User: I'd like to understand one surface on the SCP2 domain-containing protein from Chloroflexota: a helix, the loop after it, a strand, and the start of another helix, all covered by an antibody Fv. These are the sequences.
Target: MEPPPGLTCRDAIRGMPLAFNAHAAAGLRAVIQFRITGAEPGDYYLRIAGGECFFHEGVFDKPDVSIHARSEVWLAIAHGELDGTLAYLTGRYRVEGNVWLLIRLKSLFSATGKA
Starting antibody, heavy then light: VH: EVQLVESGGGLVQPGGSLRLSCAASGFTSFISLDHWVRQAPGKGLEWVASILPSSGITSYADSVKGRFTISADTSKNTAYLQMNSLRAEDTAVYYCARTQIDSNIKFYEGYEGQIAYWGQGTLVTVSS VL: DIQMTQSPSSLSASVGDRVTITCRASQSIDNGVAWYQQKPGKAPKLLIYSDSTLQSGVPSRFSGSRSGTDFTLTISSLQPEDFATYYCQQVDGDVYTFGQGTKVEIK

Modelled complex:
Amino acid sequence: MEPPPGLTCRDAIRGMPLAFNAHAAAGLRAVIQFRITGAEPGDYYLRIAGGECFFHEGVFDKPDVSIHARSEVWLAIAHGELDGTLAYLTGRYRVEGNVWLLIRLKSLFSATGKA
Amino acid sequence: EVQLVESGGGLVQPGGSLRLSCAASGFTSFISLDHWVRQAPGKGLEWVASILPSSGITSYADSVKGRFTISADTSKNTAYLQMNSLRAEDTAVYYCARTQIDSNIKFYEGYEGQIAYWGQGTLVTVSS
Amino acid sequence: DIQMTQSPSSLSASVGDRVTITCRASQSIDNGVAWYQQKPGKAPKLLIYSDSTLQSGVPSRFSGSRSGTDFTLTISSLQPEDFATYYCQQVDGDVYTFGQGTKVEIK
């Protein structure tokens, strides 16, 4: 179940595993860190392994990619109001580490339940 | 190795139309933000329009909204600028340019709208 | 929209001089600024992005900095090949703005 529009940034990230696409993630083992600032600050990470994805609070020691975004920016992306690739290329948020994992986010979290 | 090549510039009367093309080659990734930036004779750089070809999202300078349309054909790695209702003040060299994700580099460095790749420009002259 | 005002519009300096070009944003911006060099008849060339990060292949005599809404490009020791026009650029949301340019002439 995807998080409803208008909820907190934490809820939006916590809901990402519900949209996880195991086929797109075949063989992937990765940690995606979120460092959220702005109105709703918080640190969260998603752990991907064995075709599964789990939400955690806090900071993982050596994540494969770290996304640094204001909460209002990430919420706009989660609601489909702002394209994540456009936001990255125009500096609306920053990424450290494996940028190609960032590029894959759309496919990794595009669950097939819509077809 | 990487290259952006503009085409389609020329002389056109006020009120006329012209279509510019920007062919990209040598890039190892097709994830880009494609831009048109113009420069009137003896003047500075002016951003015109941008497109994210992967999603079709566009943005335009106020001076060209409603008259110019940017588009892209991802299968040809080509961007276009359709210019309608041309005015004398649209006379400029038009550069295509690109913010490009490089598939061969693990980037620690962020993108904040910098434009690293530029074509040679194509001249558009709007004159009676 | 955010306007970028460059100063000076032109300057003359000698080889070896320290040259400073400033760009002021009309309001606070979150993003860093990019700086471009353009020689006559050529396309612009990216020098600096994110306020202070040198693009690959750019000589270390170029540097950039930020203080509030003021952005500075510095050439620590001007060389003959640095004769050019320099532009600052920012993006806010999806709208791009260039400064009007600064022409640097070698005495």
What holds the two together?

Reply: Residues are numbered straight along each chain. The target offers a greasy helix face (L86, Y88, L89), a loop (T90 to Y93), a strand with R94 and E96, and a second helix with W100 and I103. Heavy L33 and L52 cover L86, heavy I101 sits among Y88, L89 and I103, and heavy Y111 lies on Y88 and L89. Light N31 and V91 hold T90. These structures are modelled, and every effect on binding discussed here is likewise a computed estimate, not a laboratory result.

User: The first candidate is heavy S55T plus light Y96I. In CDR-H2, S55 only grazes the target's D83; in CDR-L3, Y96 only grazes T90. True or false: compared with the template, binding changes very little.

Reply: False; binding is predicted to deteriorate badly. The model finds no pose it trusts, so there are no new contacts to read. Isoleucine lacks tyrosine's ring and hydroxyl, which may matter, but the pair can't be separated. The template stays as it was.

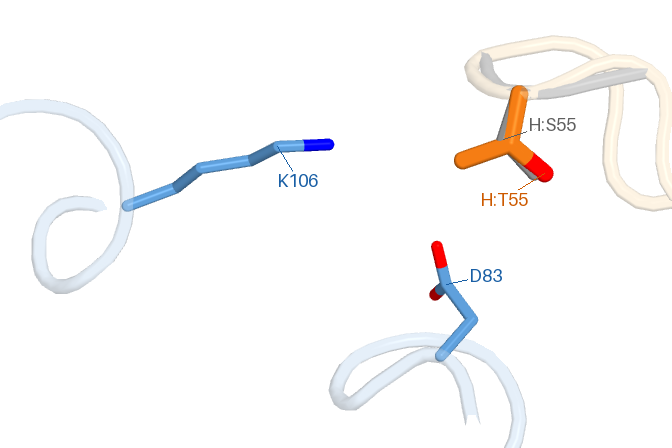
Heavy S55T laid onto the earlier design's pose, with the old side chain in gray, the new one in orange, and target residues D83 and K106 in blue. Throughout, dashed lines are the polar contacts of just the one model drawn; only those that persist from model to model count as bonds in the text.

User: Next, heavy D102A plus light G93S. D102, in CDR-H3, has no steady contact with the target, while G93, in CDR-L3, lightly touches T90 and R92. Is predicted binding lower or higher?

Reply: Lower, and by a wide margin. Again the model can't settle on a reliable pose. Since D102 wasn't holding the target, the contacts don't explain the drop, and either mutation could be responsible. Neither is kept.

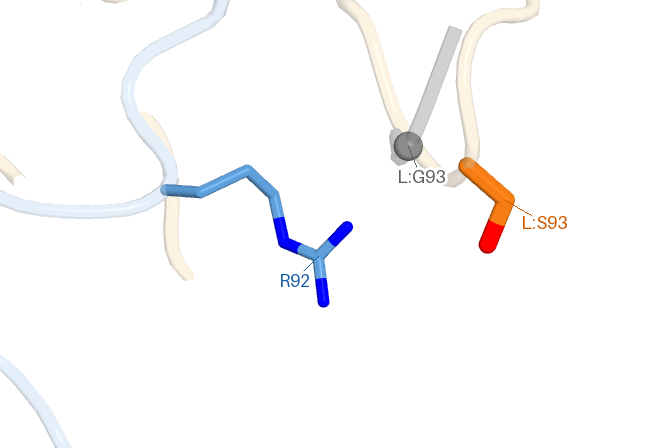
Light G93S laid onto the earlier design's pose, near target residue R92.

User: What about light G93A alone, at that same glycine beside T90 and R92? Statement: it would impair recognition of the target. True?

Reply: Not true; recognition is predicted to stay steady. A93 still brushes R92, though the light touch on T90 goes. Alanine adds only one small methyl group, so there is probably little to disturb. With no gain, the template keeps its glycine.

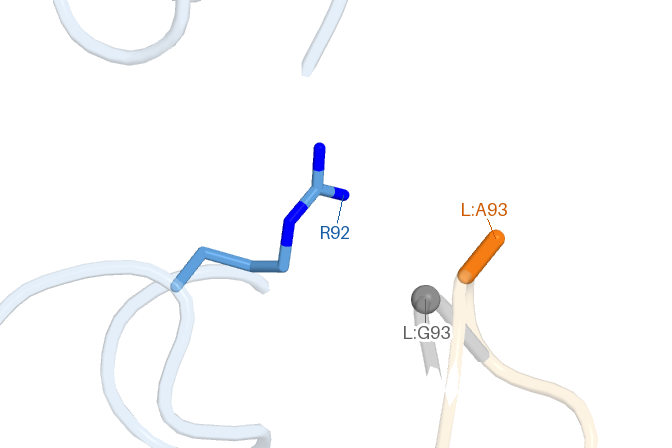
Light G93A beside target residue R92.

User: Now two CDR-H3 mutations together, heavy I101F plus I105V. I101 packs against Y88, L89 and I103 of the target, and I105 lightly touches W100. Is this candidate likely to gain or lose affinity?

Reply: Likely to lose affinity, with a large predicted drop. No dependable pose emerges. Phenylalanine is bulkier than isoleucine and may not fit where I101 already has three target neighbors, but I105V changes at the same time, so that remains a guess. The template is unchanged.

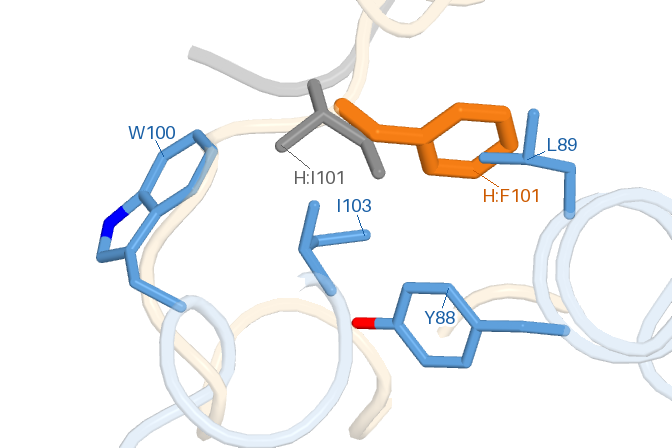
Heavy I101F laid onto the earlier design's pose, among target residues Y88, L89, W100 and I103.

User: Take heavy S103F plus Y111L, also in CDR-H3. S103 sits against the target's W100. Y111 covers Y88 and L89, and its backbone hydrogen-bonds with the backbone of G91. Up, down, or flat?

Reply: Down, sharply, by prediction. The variant has no trustworthy pose. Leucine gives up tyrosine's aromatic ring and hydroxyl, a plausible loss beside the target's Y88, yet the added bulk at 103 could equally be to blame. Both mutations are dropped.

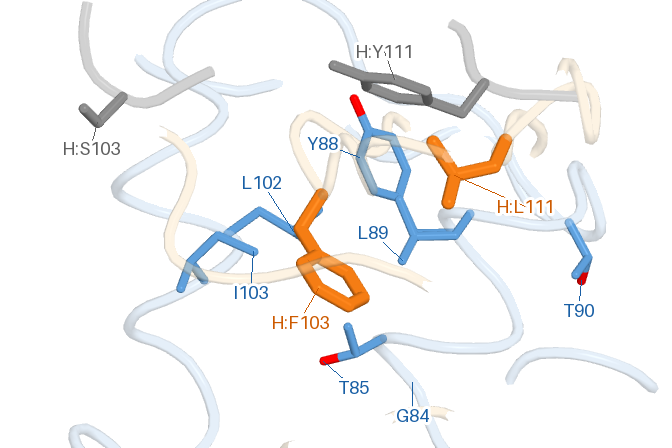
Heavy S103F and Y111L laid onto the earlier design's pose, near target residues Y88, L89, T90 and I103.

User: And heavy I101T plus S103W? That puts a polar residue where I101 meets Y88, L89 and I103, and a large ring where S103 meets W100. Does it strengthen how the antibody holds onto the target?

Reply: No, binding is predicted to get much weaker, and the pose is again unreliable. Threonine is smaller and more polar than isoleucine, a poor match for greasy neighbors, though the tryptophan may contribute as well. The template still stands.

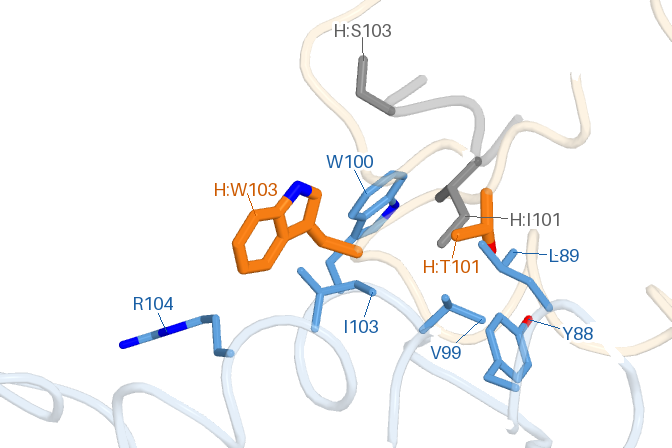
Heavy I101T and S103W laid onto the earlier design's pose, near target residues Y88, L89, W100 and I103.

User: Heavy S29L plus G113H, then. S29, in CDR-H1, lightly touches W100; G113, in CDR-H3, pairs backbone to backbone with the target's L89. True or false: binding changes very little.

Reply: True, as predicted. L29 finds no lasting contact, and H113 merely brushes L89 and T90 without the backbone hydrogen bond. Heavy Y111 moves from Y88 and L89 to R94, heavy Y108 leaves E96, and the backbone of light G93 gains a hydrogen bond to T90. These gains and losses may roughly cancel. Nothing is carried forward.

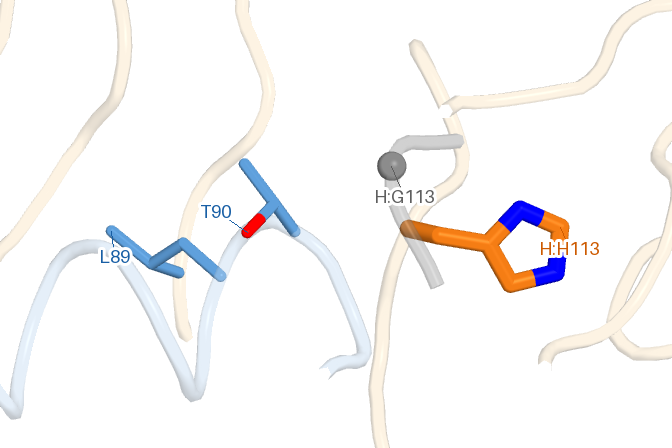
Heavy G113H beside target residues L89 and T90.

User: The next candidate removes two acids from CDR-H3: heavy E109T plus E112G. E109 lightly touches Y88, whereas E112 packs on G91 and forms a salt bridge with the target's R94. Is predicted binding lower or higher?

Reply: Higher, even without that salt bridge. T109 now packs on E96, and G112 lightly touches Y88, L89, G91 and Y93. Heavy F107 reaches G97, Y108 pairs with G97 through the backbone, and I57 adds L86, while Y111 leaves Y88 and L89. Removing negative charge near the target's acidic E96 may help, though the two mutations can't be credited separately. Both enter the template.

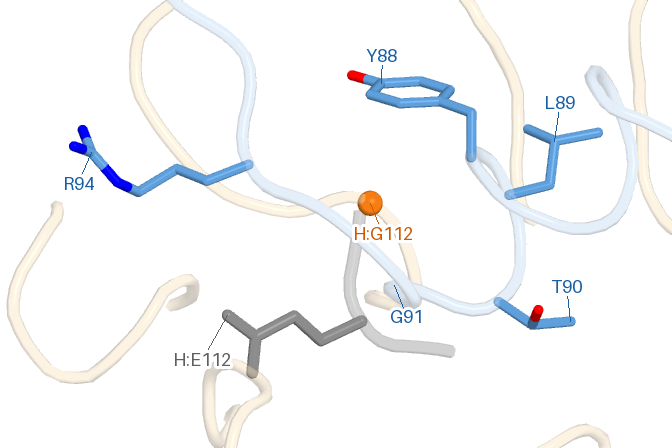
Heavy E112G near target residues Y88, L89, G91 and R94.

User: From that new template, consider heavy S103P plus T109S. S103 packs on W100 and T109 on E96. Statement: this would impair recognition of the target. True?

Reply: Not true; recognition is predicted to improve. The contacts don't show why: P103 only skims W100, S109 only skims R94, V95 and E96, heavy I101 leaves L89, and the salt bridge from light D30 to R70 is lost. The gain belongs to the pair, and both mutations join the template.

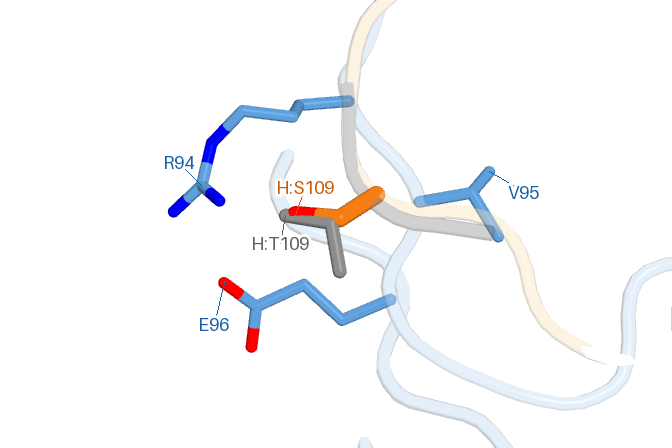
Heavy T109S beside target residues R94, V95 and E96.

User: Now heavy L52I plus F107L. L52, in CDR-H2, packs on T85 and L86; F107, in CDR-H3, packs on G97. Is this candidate likely to gain or lose affinity?

Reply: Likely to lose affinity, and the predicted loss is large. Oddly, I52 still packs on T85 and L86, and L107 still packs on G97. Elsewhere, heavy I57 leaves L86 and heavy I101 leaves W100, while light D94 picks up L86. Those shifts look too modest to account for the whole drop. The template keeps L52 and F107.

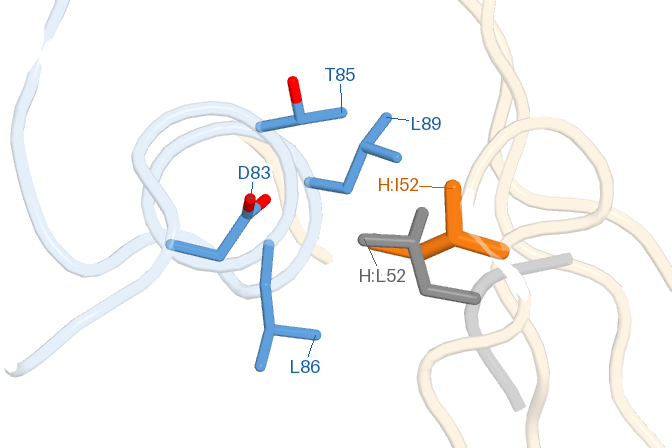
Heavy L52I beside target residues T85, L86 and L89.

User: Heavy P103Y plus Y108L puts a large ring at 103, where P103 skims W100, and takes one away at 108, where the backbone pairs with G97. Up, down, or flat?

Reply: Down, by prediction. That's despite Y103 packing on W100 and I103, L108 packing on Y88 and V99 with its backbone bond intact, and light D30 regaining its salt bridge with R70. Heavy I101 loses W100 and Y111 loses G91, so new contacts may come at the expense of old ones. The template holds.

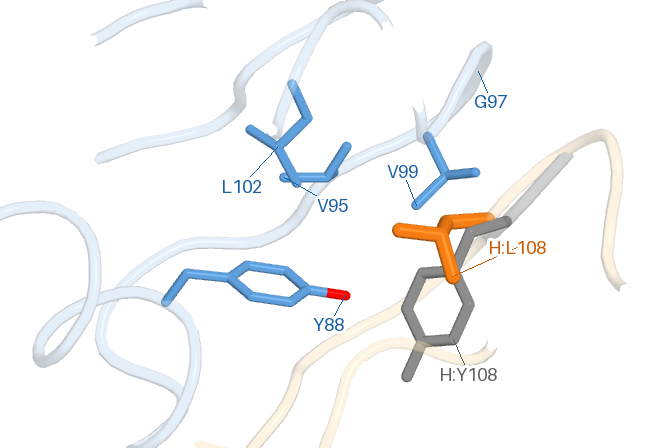
Heavy Y108L near target residues Y88, G97 and V99.

User: Light G32P is a single mutation in CDR-L1, at a glycine with no steady target contact. Does it strengthen the hold on the target?

Reply: No, binding is predicted to weaken. P32 just reaches G91, and light D30 pairs with R70, but heavy G110 loses its backbone bond with V95 and heavy Y111 leaves G91 and Y93. Proline is far more rigid than glycine, which may unsettle the surrounding loops. The glycine stays.

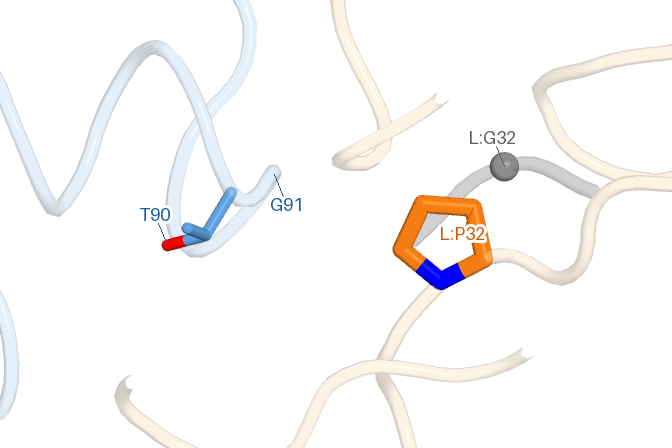
Light G32P beside target residues T90 and G91.

User: Next, heavy S55T plus S109M. S55 grazes D83, and S109 skims R94, V95 and E96. True or false: binding changes very little.

Reply: False; binding is predicted to deteriorate. T55 still grazes D83, and M109 still touches V95 and E96 but not R94. Heavy Y108 gains Y88, and light D30 gains R70. Methionine's long nonpolar side chain may suit charged E96 poorly, but S55T could share the blame. Neither is kept.

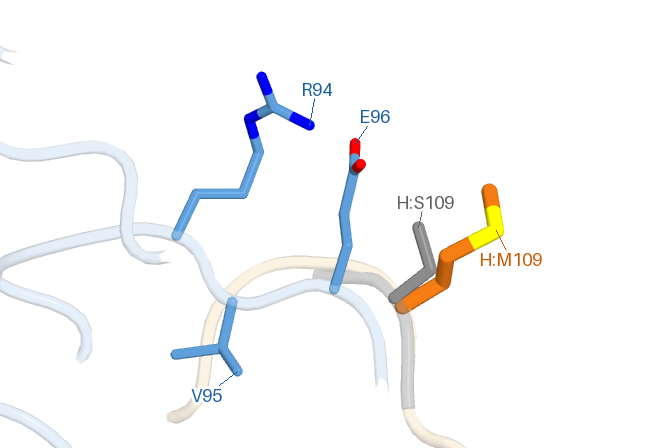
Heavy S109M beside target residues R94, V95 and E96.

User: Heavy G112F stands alone, at the CDR-H3 glycine that lightly touches Y88, L89, T90 and G91. Is predicted binding lower or higher?

Reply: Higher. F112 packs firmly on Y88 and L89, heavy I105 now packs on W100, and light D30 bridges to R70, at the cost of heavy I57's contact with L86. A large aromatic side chain probably suits this greasy part of the target better than a bare glycine. As the only mutation, it earns the credit and joins the template.

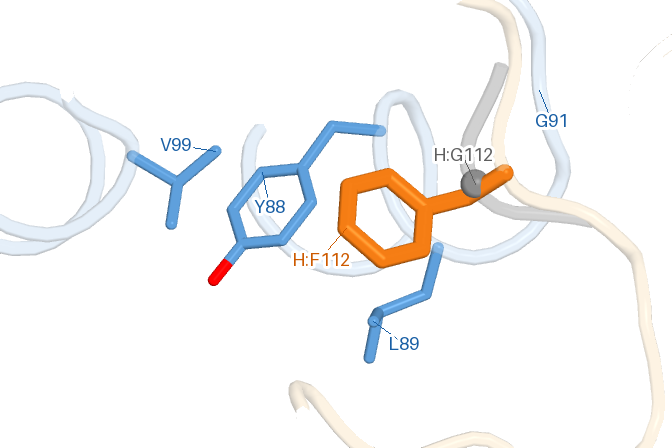
Heavy G112F against target residues Y88 and L89.

User: On that template, try heavy I57V plus light N31D. I57 packs on D83. The N31 side chain hydrogen-bonds to the backbone of T90 and G91, and also packs on G91. Statement: this would impair recognition. True?

Reply: True, recognition is predicted to be severely impaired. V57 only grazes L86, and D31 keeps light touches on T90, G91 and R92 without the hydrogen bonds. Swapping a neutral amide for a negative charge may cost those bonds, but the shorter valine could matter too. Both originals remain.

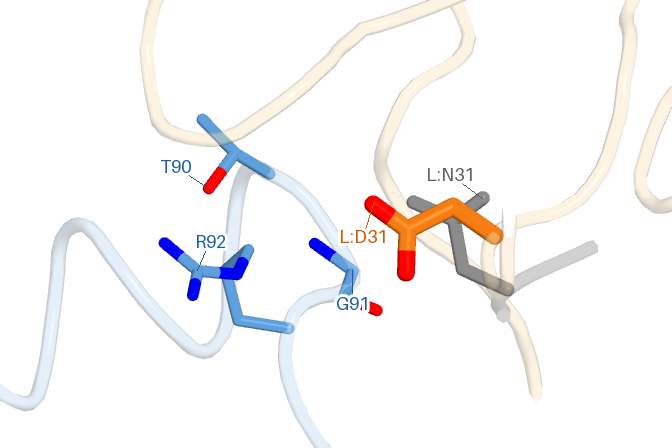
Light N31D beside target residues T90, G91 and R92.

User: And heavy L33F plus Y111F? L33, in CDR-H1, packs on L86 and L89; Y111 packs on G91, Y93 and R94. Is this candidate likely to gain or lose affinity?

Reply: Likely to lose affinity, heavily, by prediction. The model can't place the variant with confidence. Phenylalanine may be too bulky at 33, and at 111 it lacks tyrosine's hydroxyl; the pair leaves open which matters more. The template is retained.

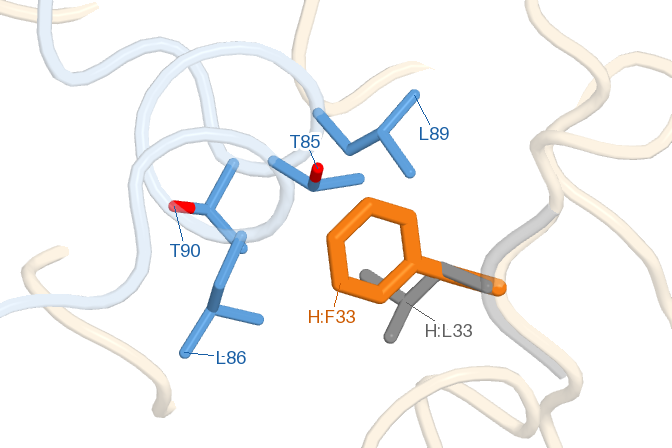
Heavy L33F laid onto the earlier design's pose, near target residues L86 and L89.

User: So where does the template end up, and what does this target want from a binder?

Reply: The best design carries heavy S103P, E109S and E112F, and its predicted binding is far better than the start's.
Best design, heavy then light: VH: EVQLVESGGGLVQPGGSLRLSCAASGFTSFISLDHWVRQAPGKGLEWVASILPSSGITSYADSVKGRFTISADTSKNTAYLQMNSLRAEDTAVYYCARTQIDPNIKFYSGYFGQIAYWGQGTLVTVSS VL: DIQMTQSPSSLSASVGDRVTITCRASQSIDNGVAWYQQKPGKAPKLLIYSDSTLQSGVPSRFSGSRSGTDFTLTISSLQPEDFATYYCQQVDGDVYTFGQGTKVEIK

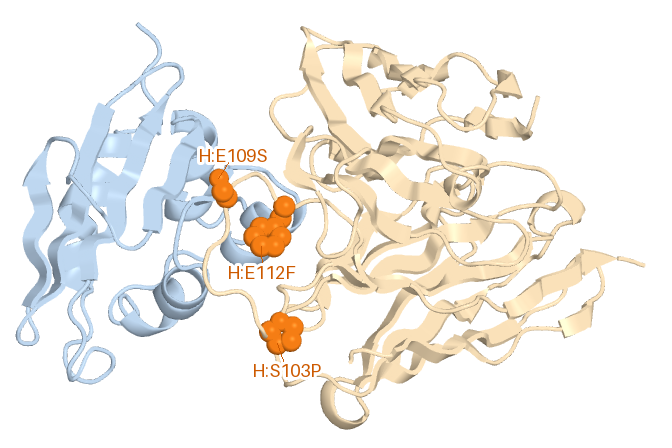
The whole final complex, with the target in pale blue, the antibody in pale orange, and the side chains that differ from the start as orange spheres.

The predictions favor greasy side chains over the helix face: heavy L33 and L52 on L86, and F112 on Y88 and L89. The F112 gain is the clearest lesson, because that mutation was tested alone. Heavy I101 and I105 suit W100 and its neighbors; both replacements at I101, bulkier or more polar, came with heavy losses, though always alongside another change.

Around the loop and strand, the predictions favor keeping heavy Y111 on G91, Y93 and R94, light N31 bonded to the backbone of T90 and G91, and the backbone pairings of heavy Y108, G110 and G113 with G97, V95 and L89. Near E96, a small polar residue at heavy 109 looks better than glutamate or methionine, although every test there had a partner.

What to avoid, with similar caution, is a large ring at heavy 103, where phenylalanine, tryptophan and tyrosine all appeared in weaker candidates, and proline at light 32, which was tested alone. Light G93 tolerates alanine. Contact counting isn't enough, either: some candidates kept or gained contacts and were still predicted to bind worse.